Interviewer: The target is a bacterial HTH cro/C1-type domain-containing protein, possibly just one domain of it. Its sequence is: MLFRRIRDLREDKDLNQSAIAGYLGIDQSTYSGYELGKVNVPIEALMKLADFHAVSLDYLTGRTNVKQAYPKE

The starting binder is an antibody Fv: VH: EVQLVQSGAEVKKPGESLKISCKGSGYTSTLYYIGWVRQMPGKGLEWMGDIFLYNGRITYSEKFKVQVTISADKSISTAYLQWSSLKASDTAMYYCARDNTEKKDFSAGTLVYWGQGTLVTVSS VL: DIVMTQTPLSLSVTPGQPASISCRSSQSLVKGDGESNLHWYLQKPGQSPQLLIYKVSNRLSGVPDRFSGSGSGTDFTLKISRVEAEDVGVYYCSQYLGFLTTFGQGTKVEIK

Structure prediction before any mutation:
């Protein structure tokens, strides 16, 4: 499944893939697969990406245009 | 501007410990790798490993995995390379180098910034 | 680990003549996006290494256009169209895959 906002948010920050891969604790090739939709993104990785970009999971996965996340517990 | 400044040259005896440093400046993020590269006298470059400053995750080359310890203190933007017991065969120039994460066109292993090197001499 | 093999290991060139350096990997460097993390460095005498070309063919800003990189898969080439005295040194290819960087053994370029 392709989540286009994953690439868009990274590129908006002018970061390369190795920066985000390092944040997630994975190698760049695996992260590239997330951006291309060739590898399913684990829910833990989606949660970390939402935290990194300061957006909701629903925004990140394209289910809404509302960036703001619900309050954390 | 990004700079990497390494600690000074070392002259040691076999069996002694050593910790050398690589201090970065000119960049406010911790989302980058500092790698260590050995160059033995008259020889080529050997990648030893790296550390991701943000979370301290370390990768070692298989050759160096049990020979050295890589560490960092991100509060002062400094990476370290450490030996518990030096050998004469550890005599080499040691460089630190930084993978550039500031430009989306760069890819992994793009070592844009290099330190001046630390010469380690271990005399038997 | 991926092995990077450079040929030749030494090259003596008349000023103004072309030079070509080969770098071969023990396995394909092509990623899912079709690109390869293959880079070229120059170490001039008495200096730290410096990046010349990243991702096969991209010159770093300030690198003269007489340097060009090409290749794909397992076979890569660095070309210098006209060698100058300032180009003397040892050239290294490197790759990144699976959290690991490896260098080729280096190619020493000298002026005759």
């Amino acid at each position: 499944m392709l989540f286009r906002r994953i690439r868009d948010l990274r590129e908006d920050k002018d970061l390369n893939q190795s920066a985000i891969a390092g944040y997630l604790g994975i190698d760049q090739s695996t992260y590239s697969g997330y951006e291309l939709g060739k590898v399913n993104v684990p829910i833990e990785a989606l949660m970390k990406l939402a935290d990194f970009h300061a957006v909701s999971l629903d925004y990140l996965t394209g289910r809404t245009n509302v960036k703001q996340a619900y309050p954390k517990e | 501007e990004v700079q990497l400044v390494q600690s000074g040259a070392e002259v040691k005896k076999p069996g002694e410990s050593l910790k050398i440093s690589c201090k970065g400046s000119g960049y406010t993020s911790t989302l980058y790798y500092i790698g260590w590269v050995r160059q033995m006298p008259g020889k080529g470059l050997e990648w030893m490993g790296d550390i991701f400053l943000y979370n301290g995750r370390i990768t070692y080359s298989e050759k160096f995995k049990v020979q050295v310890t890589i560490s960092a203190d991100k509060s002062i933007s400094t990476a370290y390379l450490q030996w518990s017991s030096l050998k004469a065969s550890d005599t080499a120039m040691y460089y630190c180098a930084r993978d550039n994460t500031e430009k989306k066109d760069f890819s992994a292993g793009t070592l844009v910034y290099w330190g001046q090197g630390t010469l380690v001499t271990v005399s038997s | 680990d991926i092995v990077m093999t450079q040929t030749p290991l030494s090259l003596s060139v008349t000023p103004g003549q072309p030079a070509s350096i080969s770098c071969r990997s023990s396995q394909s460097l092509v990623k899912g996006d079709g690109e390869s993390n293959l880079h070229w460095y120059l170490q001039k005498p008495g200096q730290s290494p410096q990046l010349l070309i990243y991702k096969v063919s991209n010159r770093l800003s300030g690198v003269p256009d007489r340097f060009s990189g090409s290749g794909s898969g397992t076979d890569f080439t660095l070309k210098i169209s006209r060698v100058e005295a300032e180009d003397v040194g040892v050239y290294y290819c490197s790759q990144y895959l699976g959290f690991l960087t490896t260098f080729g053994q280096g190619t020493k370029v000298e002026i005759k």

Where does it sit?

Designer: On the helices and loops from target Asp14 to Val39, plus target Phe52. All structures and binding changes here are computed, not measured. HC and LC mark the antibody's heavy and light chains, each numbered sequentially.

Interviewer: Take HC p.Ala108Pro/LC p.Phe99Gly. The alanine's backbone hydrogen-bonds to target Gln28, and the phenylalanine rests against target Ile26 and Asp27. Is this candidate predicted to bind less well than the start?

Designer: Yes, far less well, so the start remains the parent. No reliable pose emerges. Proline may distort its loop while glycine removes contact surface, but their effects can't be separated.

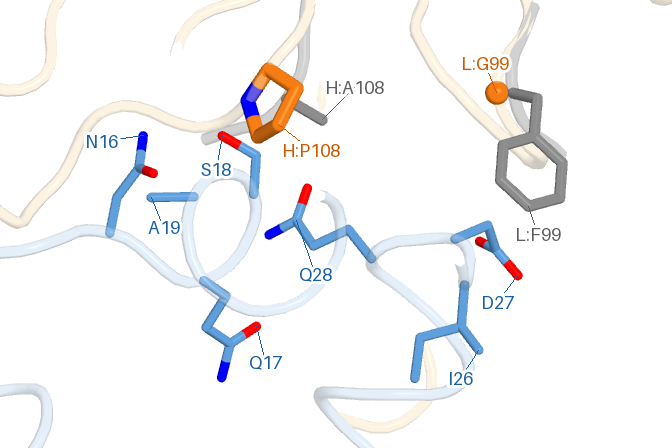
HC p.Ala108Pro/LC p.Phe99Gly overlaid on the parent's pose, with old side chains gray, new ones orange, and target residues including Ile26, Asp27 and Gln28 blue. Dashes in these pictures mark polar contacts in a single prediction; the text counts only contacts that most of the models share.

Interviewer: In HC p.Asp99Asn/LC p.Lys31Glu, the outgoing aspartate grazes target Ser18, and the lysine grazes target Gln28. What happens to binding?

Designer: It is predicted to rise, making this the parent. HC Asn99 hydrogen-bonds to target Ser18, and LC Glu31 brushes target Ser29. HC Lys103 gains a backbone hydrogen bond to target Asn16, while HC Lys104 loses one to target Asp14 and its packing against Glu11. The neutral amide may suit the serine better, though either mutation could be responsible.

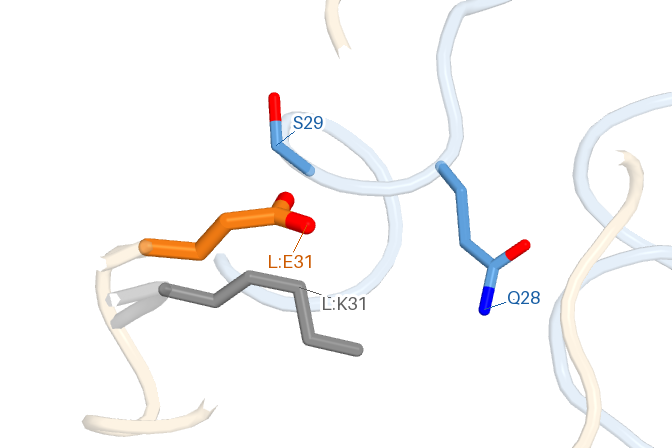
LC p.Lys31Glu beside target Gln28 and Ser29.

Interviewer: HC p.Leu31Val shortens a CDR-H1 side chain lying against target Leu15 and Phe52. Does it retain, exceed or fall short of the parent's predicted binding?

Designer: It falls short. Valine keeps target Phe52 but trades Leu15 for Ala19. HC Tyr33 gains contact with target Gly22, and LC Gly32 loses its bond to target Lys38. Leucine's longer reach probably fits this hydrophobic patch better.

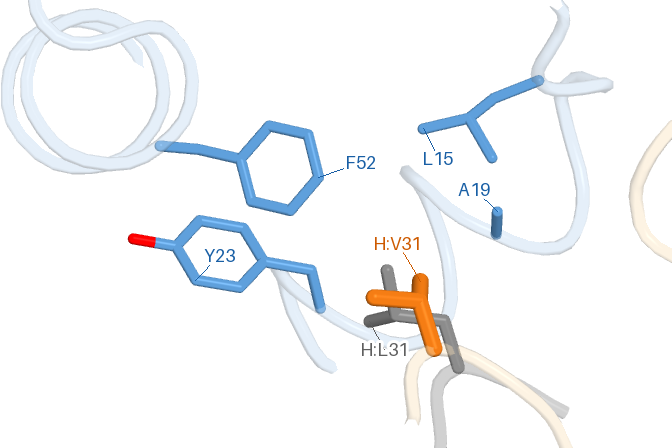
HC p.Leu31Val among target Leu15, Ala19, Tyr23 and Phe52.

Interviewer: LC p.Gly32Leu replaces the CDR-L1 glycine whose backbone bonds to target Lys38. Is weaker binding expected?

Designer: No, it is predicted to bind better, and the leucine carries forward. The backbone bond is unchanged, so the contacts don't explain the gain. Replacing flexible glycine might steady the loop.

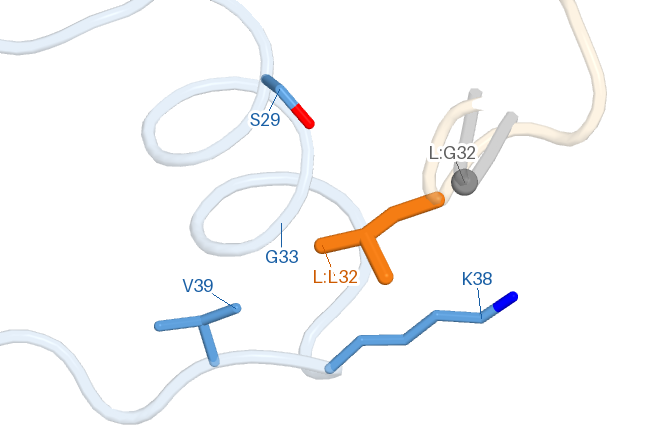
LC p.Gly32Leu near target Ser29, Gly33, Lys38 and Val39.

Interviewer: HC p.Phe52Leu/LC p.Leu32Ser changes a CDR-H2 ring covering target Ala19 and Gly22, plus the leucine bonded to target Lys38. How does binding respond?

Designer: It is predicted to drop sharply. HC Leu52 keeps only target Gly22. LC Ser32 bonds to target Ser29 instead, which LC Asp33 now also contacts. HC Asn55, Phe106 and Ala108 lose hydrogen bonds to target Gly22, Asn16 and Gln28, respectively. Such scattered losses suggest that the pair shifts the whole fit.

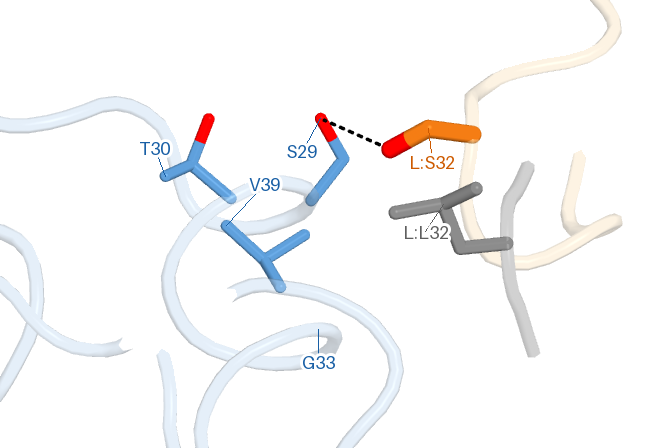
LC p.Leu32Ser near target Ser29, Thr30, Gly33 and Val39.

Interviewer: For HC p.Leu31Asp/LC p.Gly98Leu, the original leucine contacts target Phe52 and the glycine skims target Asp27. Does modelled binding match, beat or trail the parent's?

Designer: It trails by a wide margin, without a dependable pose. A charge beside the hydrophobic patch could be costly, as could added bulk in CDR-L3.

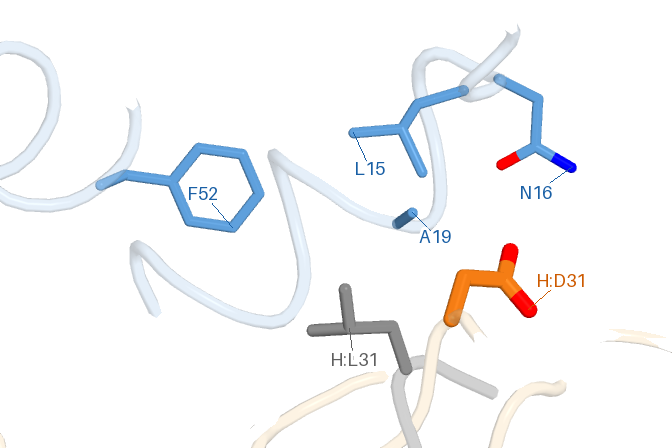
HC p.Leu31Asp with target Leu15, Asn16, Ala19 and Phe52.

Interviewer: HC p.Tyr33Arg/p.Tyr54Phe replaces one tyrosine lightly touching target Ser18 and Gly22, and another resting on target Tyr23. Is binding predicted to weaken?

Designer: Yes, it is. HC Arg33 finds no stable partner, while HC Phe54 keeps target Tyr23. HC Leu31 adds contact with target Ala19, and HC Phe52 with target Tyr23, but HC Asn55 loses its bond to the target Gly22 backbone. The extra packing apparently fails to offset the losses.

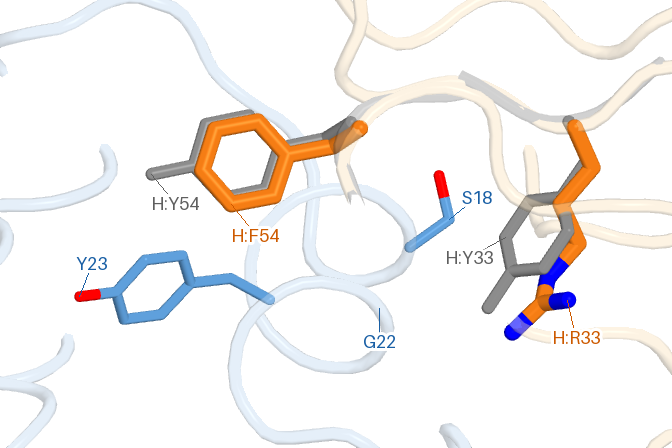
HC p.Tyr33Arg/p.Tyr54Phe beside target Ser18, Gly22 and Tyr23.

Interviewer: In HC p.Ser107Arg/LC p.Leu32Val, the old serine brushes target Ser18 and Gln28, and the leucine's backbone bonds to target Lys38. What happens to binding?

Designer: It is expected to stay about level, so the parent stands. HC Arg107 lies against target Gln28. LC Val32 keeps the backbone bond and adds packing with target Ser32 and Lys38. Either the added contacts matter little or the mutations offset each other.

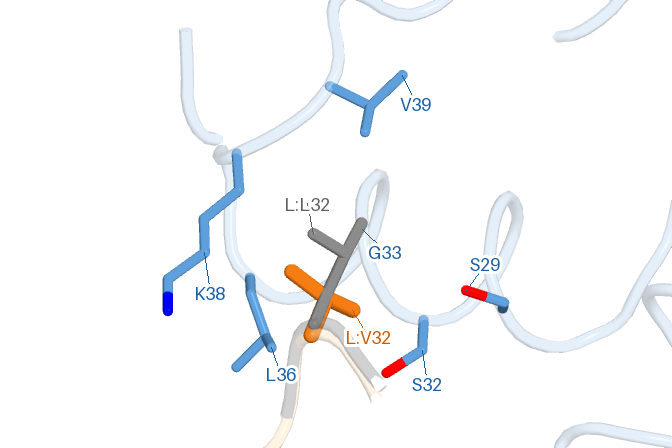
LC p.Leu32Val near target Ser32, Leu36 and Lys38.

Interviewer: HC p.Leu31Pro/p.Ser107Arg changes the leucine on target Phe52 and that same serine near target Ser18 and Gln28. Does it retain, exceed or fall short of the parent's computed binding?

Designer: It falls far short, and its placement is uncertain. Since the arginine is tolerated in the previous pairing, I suspect proline's backbone constraint, though this candidate doesn't isolate it.

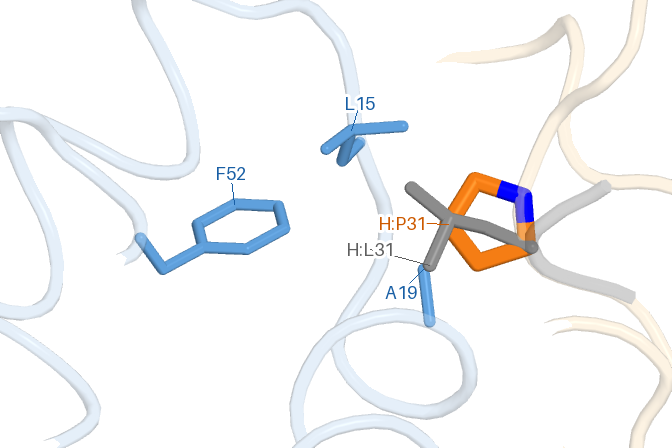
HC p.Leu31Pro overlaid on the parent's pose, by target Leu15, Ala19 and Phe52.

Interviewer: Consider HC p.Lys103Ile/LC p.Phe99Asn. The lysine's backbone bonds to target Asn16, and the phenylalanine covers target Ile26 and Asp27. Is this predicted to bind less well?

Designer: No, predicted binding improves, and this becomes the parent. HC Ile103 keeps the backbone bond. LC Asn99 both touches and hydrogen-bonds target Asp27. HC Tyr33 now rests on target Ser18 and bonds to the Ser18 and Gly22 backbones, while LC Glu31 loses a bond to target Ser29. An amide plausibly suits a carboxylate better than a nonpolar ring does, but the credit belongs to the pair.

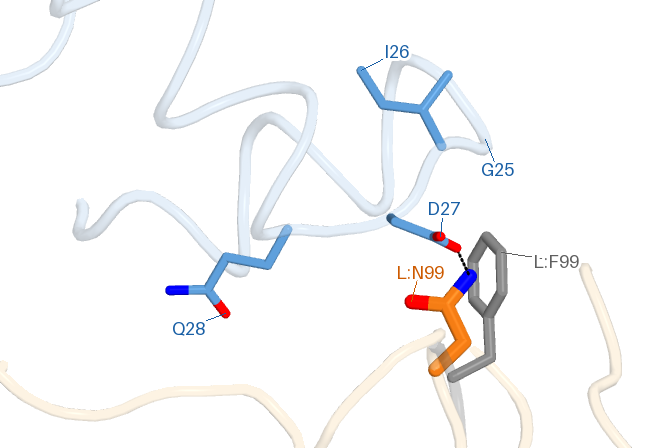
LC p.Phe99Asn beside target Gly25, Ile26, Asp27 and Gln28.

Interviewer: HC p.Leu31Ile/p.Tyr54Trp alters the leucine against target Leu15 and Phe52 and the tyrosine against target Tyr23. Which way does binding go?

Designer: Down, in the prediction. Tryptophan keeps target Tyr23, while isoleucine, like valine, keeps target Phe52 but swaps Leu15 for Ala19. Branching next to the backbone may fit poorly here, although the larger ring could also contribute.

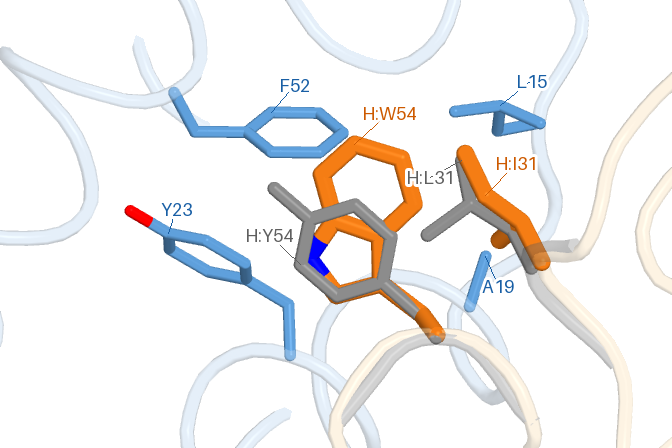
HC p.Leu31Ile/p.Tyr54Trp with target Leu15, Ala19, Tyr23 and Phe52.

Interviewer: HC p.Asn100His changes a CDR-H3 residue whose backbone bonds to target Asn16. Does predicted binding match, beat or trail the parent's?

Designer: It trails. The bond survives, so the contacts offer no explanation. Perhaps the smaller asparagine better supports the loop's shape.

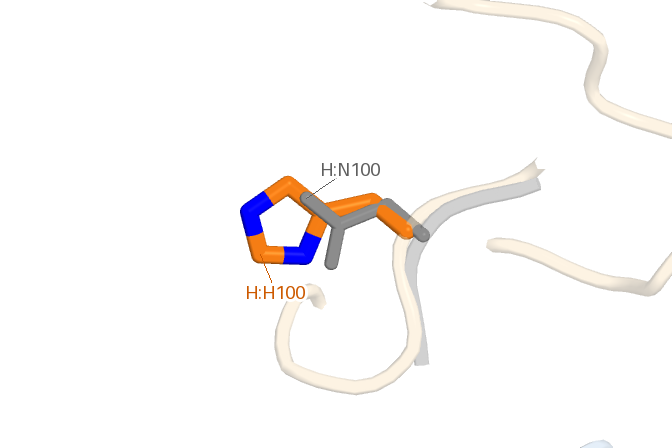
HC p.Asn100His, with no target residue close enough to draw.

Interviewer: HC p.Tyr54Val/p.Asn100His replaces the ring on target Tyr23 along with that asparagine bonded to target Asn16. Is weaker binding expected?

Designer: Yes, it is modelled as weaker than the parent. Histidine again keeps the bond, but valine makes no lasting contact, and HC Tyr33 loses its bond to target Ser18. Valine seems too short to reach, yet histidine alone is already unfavorable, so valine's share is unclear.

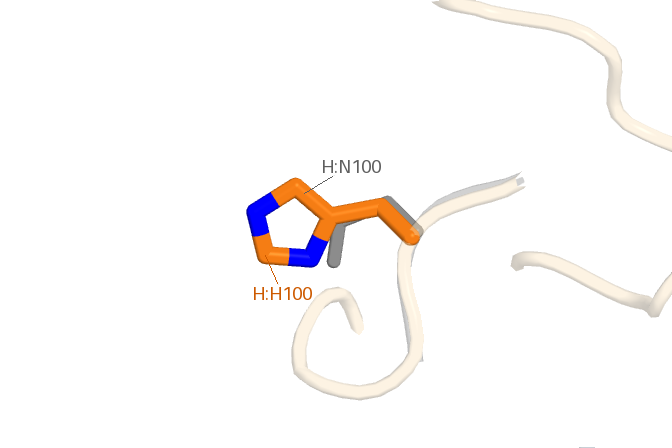
The HC p.Asn100His site in this pair, with no target residue near enough to show.

Interviewer: In LC p.Leu32Gly/p.Tyr96Asp, the outgoing leucine bonds through its backbone to target Lys38, and the tyrosine grazes target Gln28. What happens to binding?

Designer: It is predicted to fall. Glycine keeps the bond, aspartate has no consistent target contact, and LC Asn99 loses its bond to target Asp27. Undoing the favorable leucine probably costs something, and a new negative charge may be unwelcome near target Asp27.

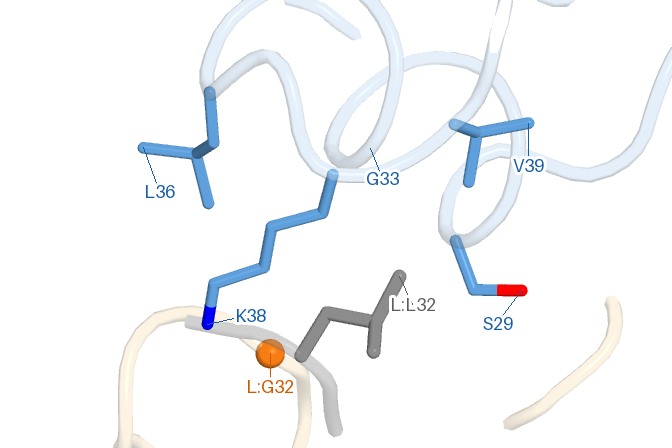
LC p.Leu32Gly near target Ser29, Leu36 and Lys38.

Interviewer: HC p.Glu102Lys/LC p.Gly98Tyr replaces a glutamate skimming target Asp14 and Asn16 and a glycine skimming target Asp27. Does it retain, exceed or fall short of the parent's predicted binding?

Designer: It falls short. Lysine settles against target Asp14, while tyrosine only brushes target Asp27. Target Gln28 gains packing from HC Ala108 and a bond to its backbone from LC Asn99. However, HC Asn99 loses its bond to target Ser18, and HC Ile103 and Phe106 lose theirs to target Asn16. Disturbing that network may outweigh an attractive charge pairing.

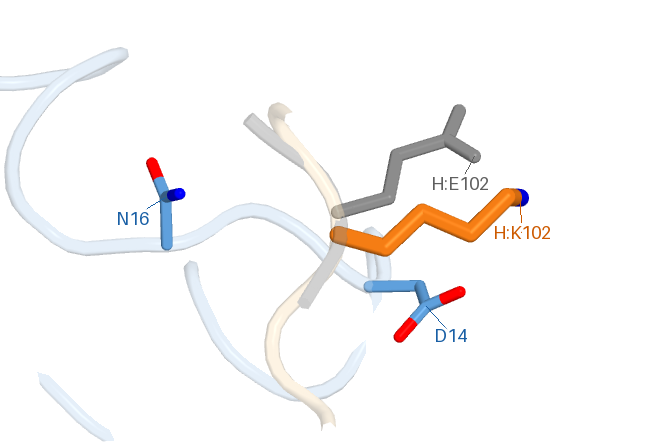
HC p.Glu102Lys beside target Asp14 and Asn16.

Interviewer: Which design comes out best overall?

Designer: The one carrying HC p.Asp99Asn/p.Lys103Ile and LC p.Lys31Glu/p.Gly32Leu/p.Phe99Asn. It is predicted to bind far better than the start, with a confidently modelled interface. Its sequence is: VH: EVQLVQSGAEVKKPGESLKISCKGSGYTSTLYYIGWVRQMPGKGLEWMGDIFLYNGRITYSEKFKVQVTISADKSISTAYLQWSSLKASDTAMYYCARNNTEIKDFSAGTLVYWGQGTLVTVSS VL: DIVMTQTPLSLSVTPGQPASISCRSSQSLVELDGESNLHWYLQKPGQSPQLLIYKVSNRLSGVPDRFSGSGSGTDFTLKISRVEAEDVGVYYCSQYLGNLTTFGQGTKVEIK

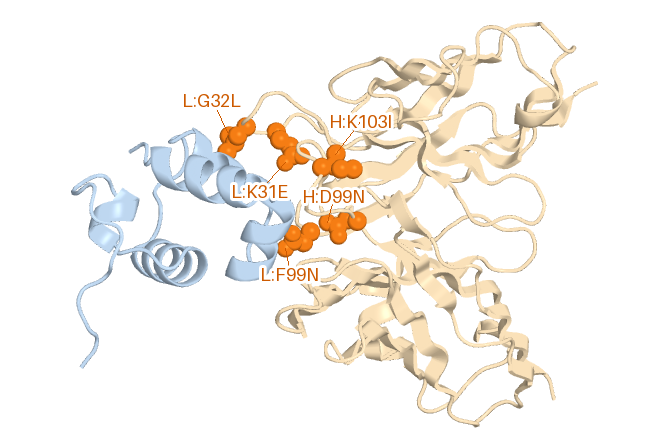
The whole final complex, with the target pale blue, the binder pale orange, and side chains that differ from the start as orange spheres.

Interviewer: So what does this target want from a binder?

Designer: The predictions favor well-fitted nonpolar packing beside a network of hydrogen bonds. For packing, they favor HC Leu31 against target Leu15 and Phe52, and aromatic rings along the neighboring helix: HC Phe52 over target Ala19 and Gly22, HC Tyr54 on target Tyr23, and HC Tyr33 bonding to the target backbone.

On the polar side, they favor small amides: HC Asn55 for the target Gly22 backbone, HC Asn99 for target Ser18, and LC Asn99 for target Asp27. The evidence for these rings and amides comes from modelled contacts and paired mutations, so individual contributions remain uncertain. Target Asn16 is held by the CDR-H3 backbone at HC Asn100, Thr101, Ile103 and Phe106, and target Lys38 by the backbone of LC Leu32. Side chains matter even there, with asparagine preferred over histidine at HC 100 and leucine over glycine at LC 32.

The predictions argue against valine at HC 31 and, less directly, against isoleucine, aspartate or proline there, proline at HC 108, and bulk at LC 98. They also discourage adding contacts at the expense of the hydrogen bonds to target Asn16, Ser18 and Gly22.